Side-chain edits in a minibinder for an MmcQ/YjbR family protein

The target is an MmcQ/YjbR family DNA-binding protein from an unclassified Phenylobacterium, possibly a single domain of it: MTEAEFRALCLSFPDAVEGFNMGSTYFKANGKDLARLLGGGRAYFTGVPVEEVEMLVEAEPGTYWADNHYKNARCVVAQLEPLSAEVARGFLERRFRQVAKKAVLKAWEG

The starting design is an 82-residue minibinder: DEEEERDEMRRELRRRIIDVLRAARERRRANGGDENQNERLEAIAVAVIGLFADLAEEEDPDLGDLREFQAILEEYEEAVEA

Modelled complex:
Amino acid sequence: MTEAEFRALCLSFPDAVEGFNMGSTYFKANGKDLARLLGGGRAYFTGVPVEEVEMLVEAEPGTYWADNHYKNARCVVAQLEPLSAEVARGFLERRFRQVAKKAVLKAWEG
Amino acid sequence: DEEEERDEMRRELRRRIIDVLRAARERRRANGGDENQNERLEAIAVAVIGLFADLAEEEDPDLGDLREFQAILEEYEEAVEA
Repeated sequence: MTEAEFRALCLSFPDAVEGFNMGSTYFKANGKDLARLLGGGRAYFTGVPVEEVEMLVEAEPGTYWADNHYKNARCVVAQLEPLSAEVARGFLERRFRQVAKKAVLKAWEG
Repeated sequence: DEEEERDEMRRELRRRIIDVLRAARERRRANGGDENQNERLEAIAVAVIGLFADLAEEEDPDLGDLREFQAILEEYEEAVEA
């Protein structure tokens, strides 16, 4: 998917807001990190189980990387070009469920 | 001994799940079949990894839980190879 498509997908979530810091775009929901759009066509997903990060990187090391700069092992970086919108939505929906207020989540799910 | 059997089954399921994602991605990259279906199969494979990872973070899935997961995985293995 493209960076523009990813940005639109992140902003489609309730109360999602965009911010910028040092060449990176941050998306937040309920004041917490939802995802990031990194330079070079990369996305940063958080709220990912450690075993899942390891399995993704092992399965597709050209697509997924572990973030080695911080002690937050529950993060995966992905190349957007090979990433399908359906996979990206899955990561984002899970994170949104982790951060959204109960009332907002219930309304969003219907 | 049951603990050892469980651990071996966990390792085998982990390998098979990784193989399913690789196969779904190769199918999508090769542009074989319906593009929307290929995206769904890949998304399901990633979701299966997530479900397995959640199970691994919980204490002590028993052999029954792992066999149940294996039955689900076998359906996806067939779908990806179809």

The site is mostly helical. One stretch of the target, from P49 to E60, mixes glutamates with the nonpolar M55, L56 and A59. Another runs from the loop at P82–S84 into a helix bearing E86, V87 and F91. The binder's first helix lies mainly against the former stretch, and its second helix spans both.

All structures and binding effects described here are computed, not measured. Each variant is made from, and compared with, the current lead, which is initially the starting design. Edits always refer to binder residues.

1. R22A shortens a first-helix arginine that rests on target A59 and hydrogen-bonds to the backbone of target E58 and A59. Predicted affinity falls sharply. The alanine only grazes A59, the binder shifts, and its R14 and I17 lose contact with target M55. The arginine's hydrogen bonds probably help hold this helix in position.

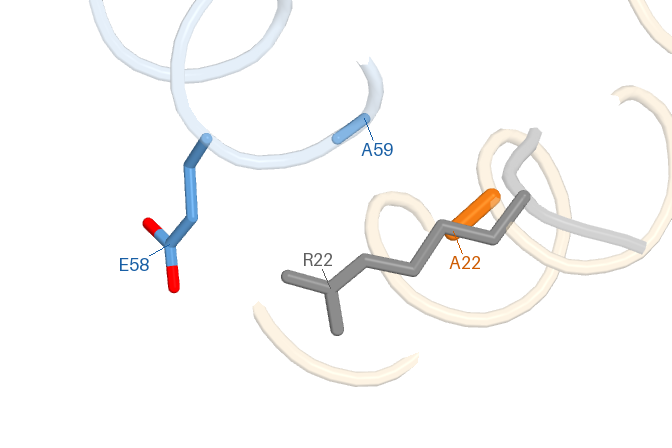
R22A is shown beside target E58 and A59, with the old side chain gray, the new one orange and target residues blue, as in all the close-ups. Each close-up shows one of several predicted models, with close polar atoms joined by dashes; only those that persist from model to model count as bonds in the text.

2. I18V, F52L and E57D each trim a side chain. Binder I18 contacts target M55, E58 and A59; F52 contacts target M55; and E57 lies against target P49 while forming a salt bridge with target R74. Together, the edits severely compromise predicted affinity. No reliable bound arrangement emerges. Shorter side chains may fail to reach their partners, but no single edit can be blamed.

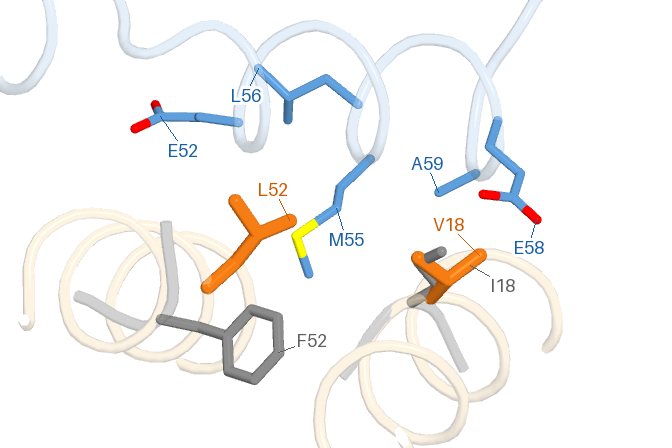
I18V and F52L are shown with target E52, M55, L56, E58 and A59.

3. I18V is combined with L21A and E42F. Binder L21 touches target A59 and E60, while E42, in the second helix, touches target V87 and sits near the like charge of target E60. This variant is predicted to be a much weaker binder. It cannot be placed on the target with confidence, so contacts offer no explanation.

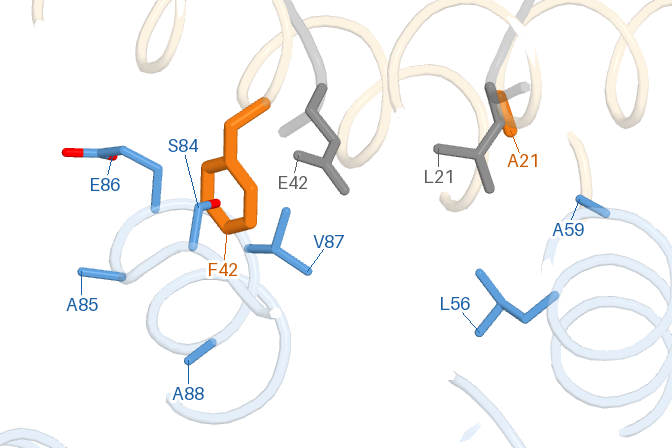
E42F and L21A are laid onto the earlier design's pose, near target L56, A59 and S84–A88.

4. R22L and E42L put leucine in place of the arginine bonded to the target's backbone and the glutamate beside target V87. Modelled binding suffers greatly. Binder L22 still rests on target A59, but its side chain cannot donate hydrogen bonds, and L42 only brushes target S84 and V87. This fits a need for polar bonding at position 22, although the second edit may contribute.

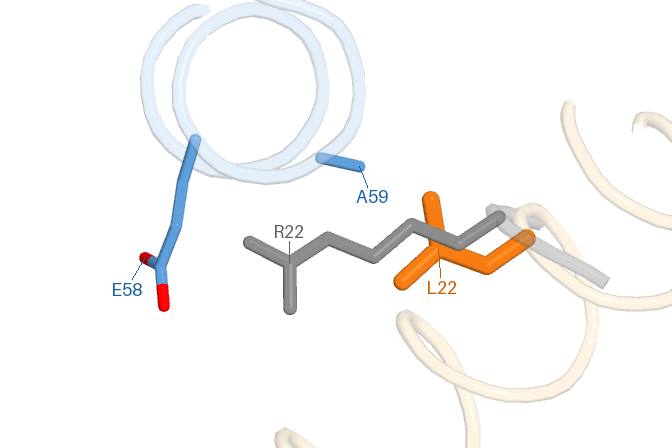
R22L is shown with target E58 and A59.

5. I17T and F52Y alter residues that reach target M55 from the first and second helices, respectively. Predicted affinity goes up. Both new residues keep that contact, and Y52 also lies against target E51, although binder R22 loses its hydrogen bond to target A59. Partly polar side chains may suit a methionine surrounded by glutamates. Both edits are carried into the new lead.

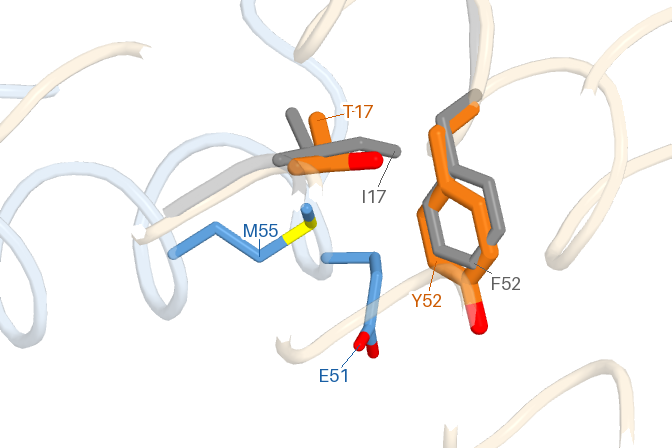
F52Y and I17T are shown with target E51 and M55.

6. E39P and I49L change the second helix, where E39 touches target S84 and I49 touches target E52 and M55. The pair lowers predicted affinity. Binder P39 now meets target E86, and L49 trades target E52 for L56. Proline may disturb the helix, or leucine's branching may fit less well; this variant cannot separate the two.

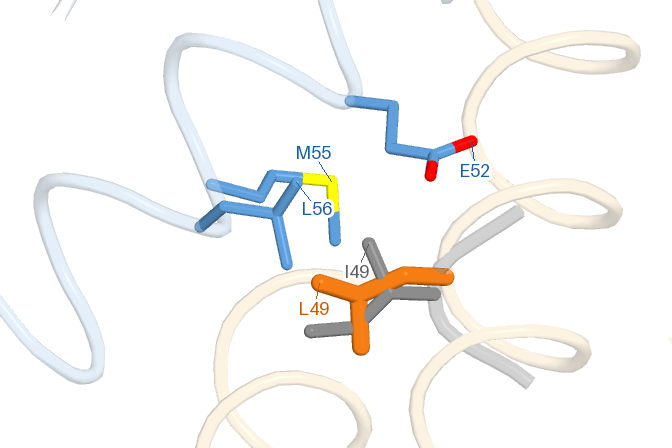
I49L is shown with target E52, M55 and L56.

7. E42Q removes the charge from the residue touching target V87, and E58D shortens a binder loop residue with no lasting target contact. The variant is expected to bind more weakly than the current lead. Binder Q42 hydrogen-bonds to target P82 and S84, but R25, R28 and A43 lose contacts with target T63, S84 and V87, respectively. Those losses may outweigh the new bonds. Binder D58 remains off the interface.

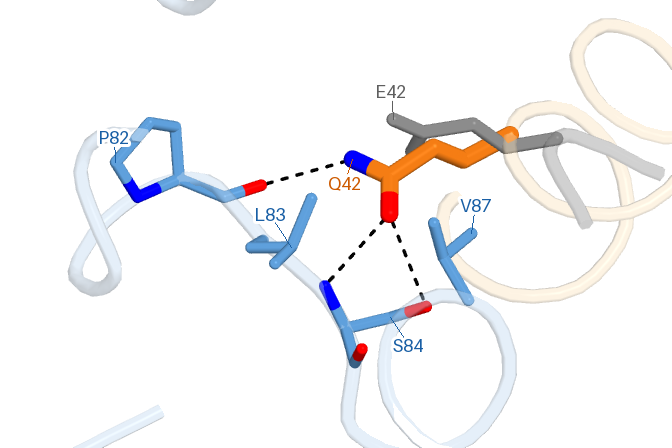
E42Q is shown with target P82, L83, S84 and V87.

8. I18L reshapes the side chain against target M55, E58 and A59, while E42P replaces the glutamate against target V87. With these edits, computed binding suffers badly. No dependable complex is obtained. Proline within a helix removes a backbone hydrogen bond, making it a plausible cause, though leucine may also fit poorly.

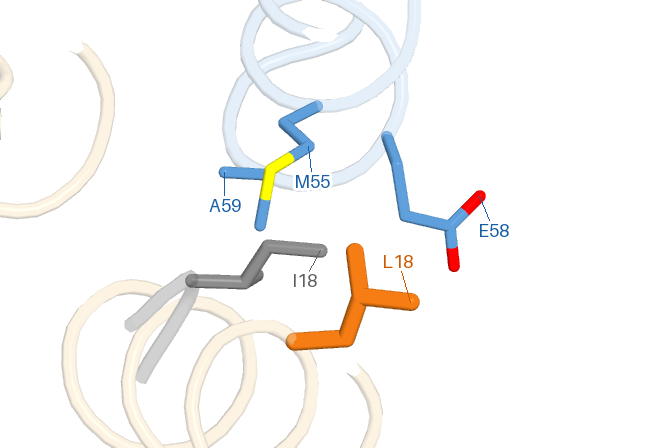
I18L is shown with target M55, E58 and A59.

9. Y52K replaces the ring lying against target E51 and M55 with a flexible, positively charged chain. Predicted affinity drops steeply. The binder has no well-defined placement. Although lysine might seem a natural partner for a glutamate, the broad aromatic surface apparently matters more here than opposite charge.

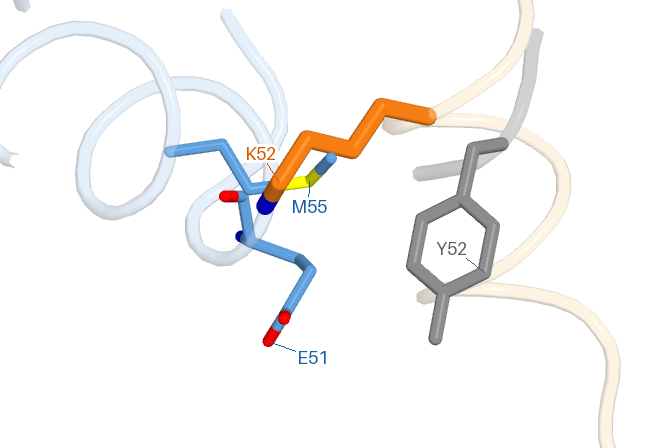
Y52K is laid onto the earlier design's pose beside target E51 and M55.

10. A56S adds a hydroxyl to a second-helix residue that has no persistent target contact. The edit leaves predicted affinity about the same. Serine finds no steady partner either, which probably explains the indifference, and the current lead is retained.

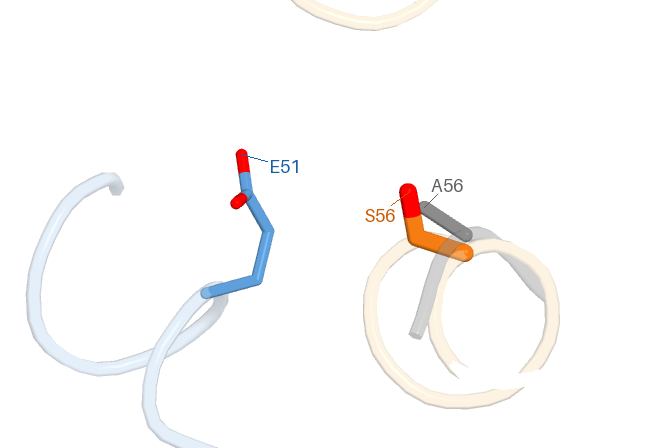
A56S is shown near target E51.

11. L21A, A43V and G50A come together. Binder L21 touches target A59 and E60, A43 touches target E86 and V87, and G50 skims target E52 and R94. The variant is predicted to be a stronger binder. Binder A21 scarcely reaches target A59, V43 keeps only E86, and A50 remains marginal. The salt bridge to target E60 passes from binder R25 to R28, and binder E42 gains a hydrogen bond to the backbone of target S84. The interface may settle more favorably, and alanine generally stabilizes a helix relative to glycine. All three edits enter the lead, with their separate effects unknown.

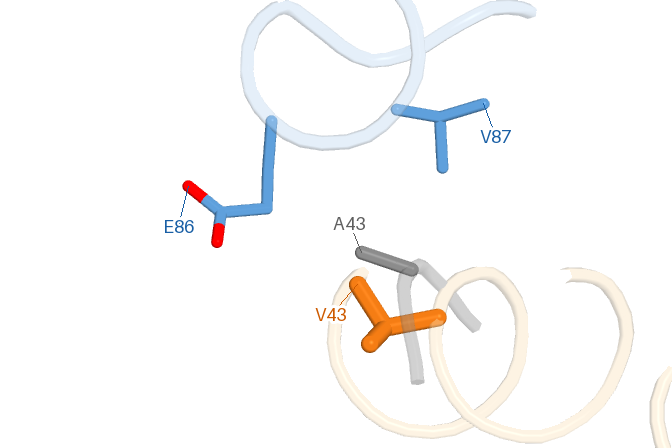
A43V is shown with target E86 and V87.

12. V46D puts a carboxylate in place of the second-helix valine touching target V87. Modelled binding deteriorates markedly. No credible bound structure results. The likely reason is the cost of burying a charge against a nonpolar patch that cannot replace its bonds to water.

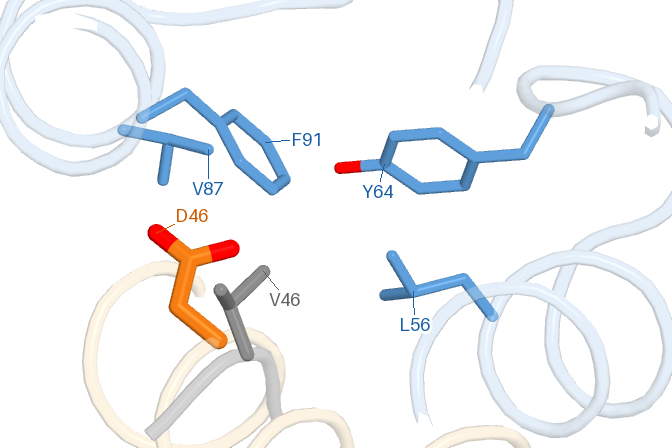
V46D is laid onto the earlier design's pose among target L56, Y64, V87 and F91.

13. E42Q is now made alone, at a glutamate that hydrogen-bonds to target S84 and touches S84 and V87. Predicted affinity rises. Glutamine bonds to the backbone of target P82 as well as to S84, and lies against L83 and V87; binder V46 also reaches target F91. Unlike a carboxylate, the amide can donate hydrogen bonds to backbone carbonyls, and it brings no negative charge to this acidic surface. The setback in variant 7 may therefore reflect E58D or the earlier background. This variant becomes the current lead.

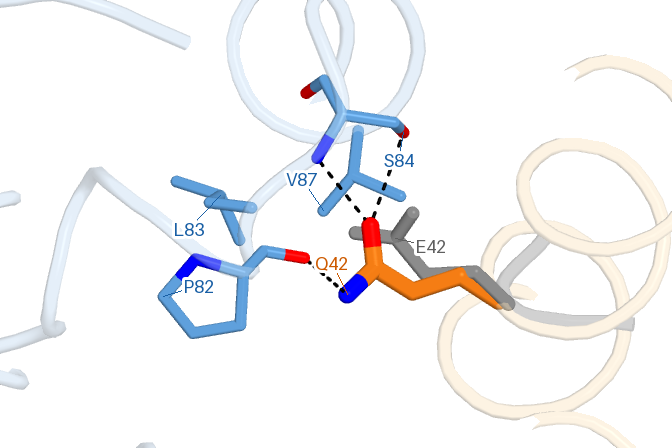
E42Q is shown with target P82, L83, S84 and V87.

14. Q42F exchanges the amide bonded to target P82 and S84 for an aromatic ring. The edit greatly reduces predicted affinity. Phenylalanine touches target E60 and V87 but cannot make the glutamine's hydrogen bonds, and binder R28 loses its salt bridge to target E60. Nonpolar bulk seems a poor substitute for bonding to the loop.

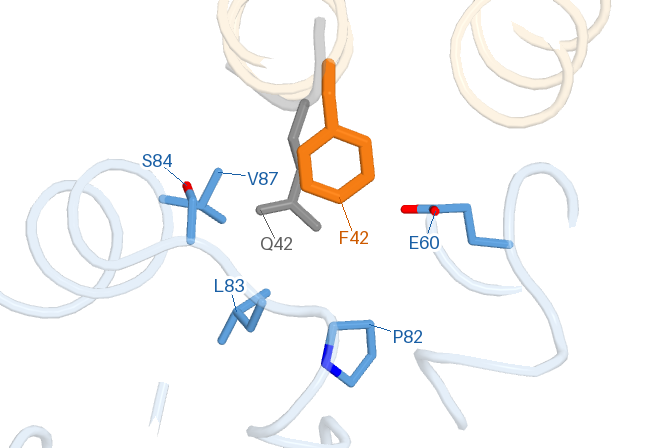
Q42F is shown with target E60, P82, L83, S84 and V87.

15. Q42F is joined by I18V and V46S. Besides the loop-binding glutamine, these replace the isoleucine against target M55, E58 and A59 and the valine against target V87 and F91. The variant is predicted to bind less well than the current lead. Binder V18 keeps its partners, S46 loses target F91, and F42 nestles among target T63, Y64, P82–S84 and V87. The smaller serine may make room for the ring, which could explain a milder decline than with Q42F alone.

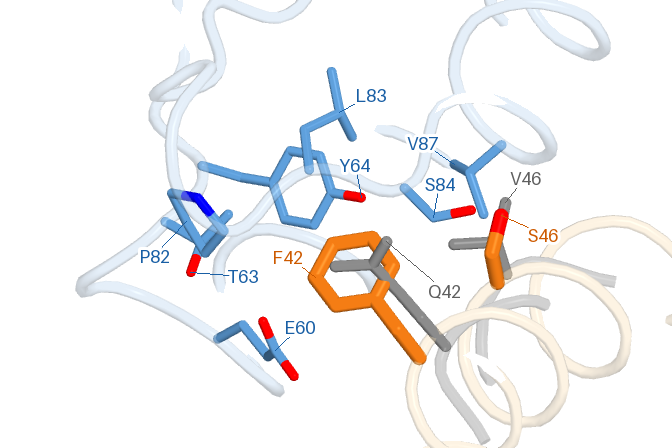
Q42F and V46S are shown with target E60, T63, Y64, P82–S84 and V87.

16. R14H, I49V and E57W alter both helices. Binder R14 forms salt bridges with target E51 and E58 and touches M55; I49 contacts target E52, M55 and L56; and E57 rests on target P49 and pairs with R74. Computed binding suffers heavily. Binder V49 keeps the same partners, but H14 retains only target M55, and W57 makes no stable contact. The lost salt bridges are the likeliest cause, though none is tested alone.

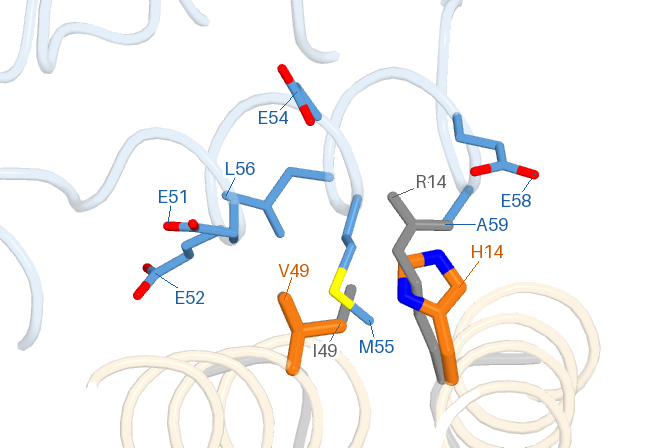
I49V and R14H are shown with target E51, E52, E54, M55, L56, E58 and A59.

17. E39T substitutes a small neutral residue for the glutamate touching target S84 and E86. Predicted affinity is essentially flat. Threonine keeps both contacts, while binder V43 loses target E86. The charge at position 39 appears to matter little, and the edit is not retained.

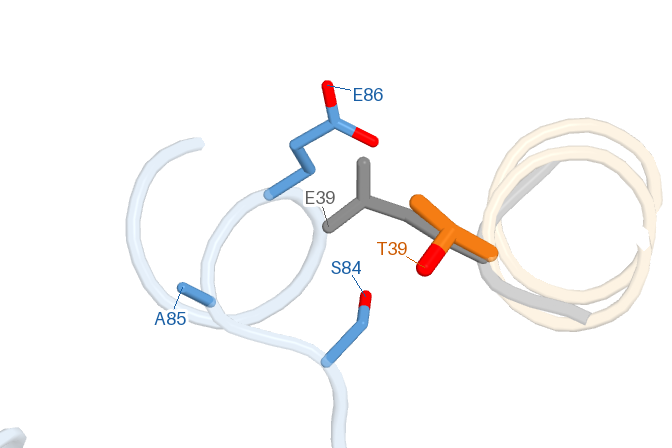
E39T is shown with target S84, A85 and E86.

The best design overall is variant 13, which carries I17T, L21A, E42Q, A43V, G50A and F52Y. It has a confidently modelled interface and is predicted to bind far better than the starting design.

Its sequence is: DEEEERDEMRRELRRRTIDVARAARERRRANGGDENQNERLQVIAVAVIALYADLAEEEDPDLGDLREFQAILEEYEEAVEA

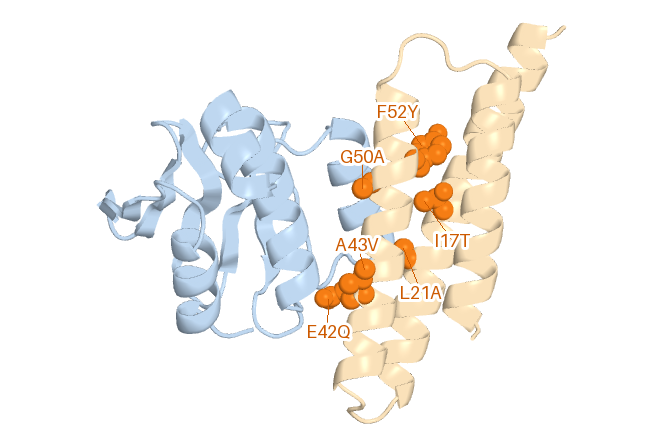
The final complex is shown with the target pale blue, the binder pale orange and the side chains that differ from the start as orange spheres.

For this target, the predictions favor covering nonpolar patches while pairing with the polar groups around them. Target M55 is enclosed by binder T17, I18, I49 and Y52, and target V87 and F91 are met by the nonpolar V46. Single edits give the clearest guidance: arginine at binder position 22 to bond with the target's backbone at E58, glutamine at 42 to bond with the P82–S84 loop, a nonpolar side chain at 46, and an aromatic ring at 52.

With less direct support, the predictions favor keeping the salt bridges from binder R14 to target E51 and E58, from binder R28 to target E60, and from binder E57 to target R74. Binder positions 39 and 56 tolerate the small polar replacements tried. The changes to avoid are nonpolar replacements at 22 or 42, aspartate at 46, lysine at 52 and, probably, proline in the second helix.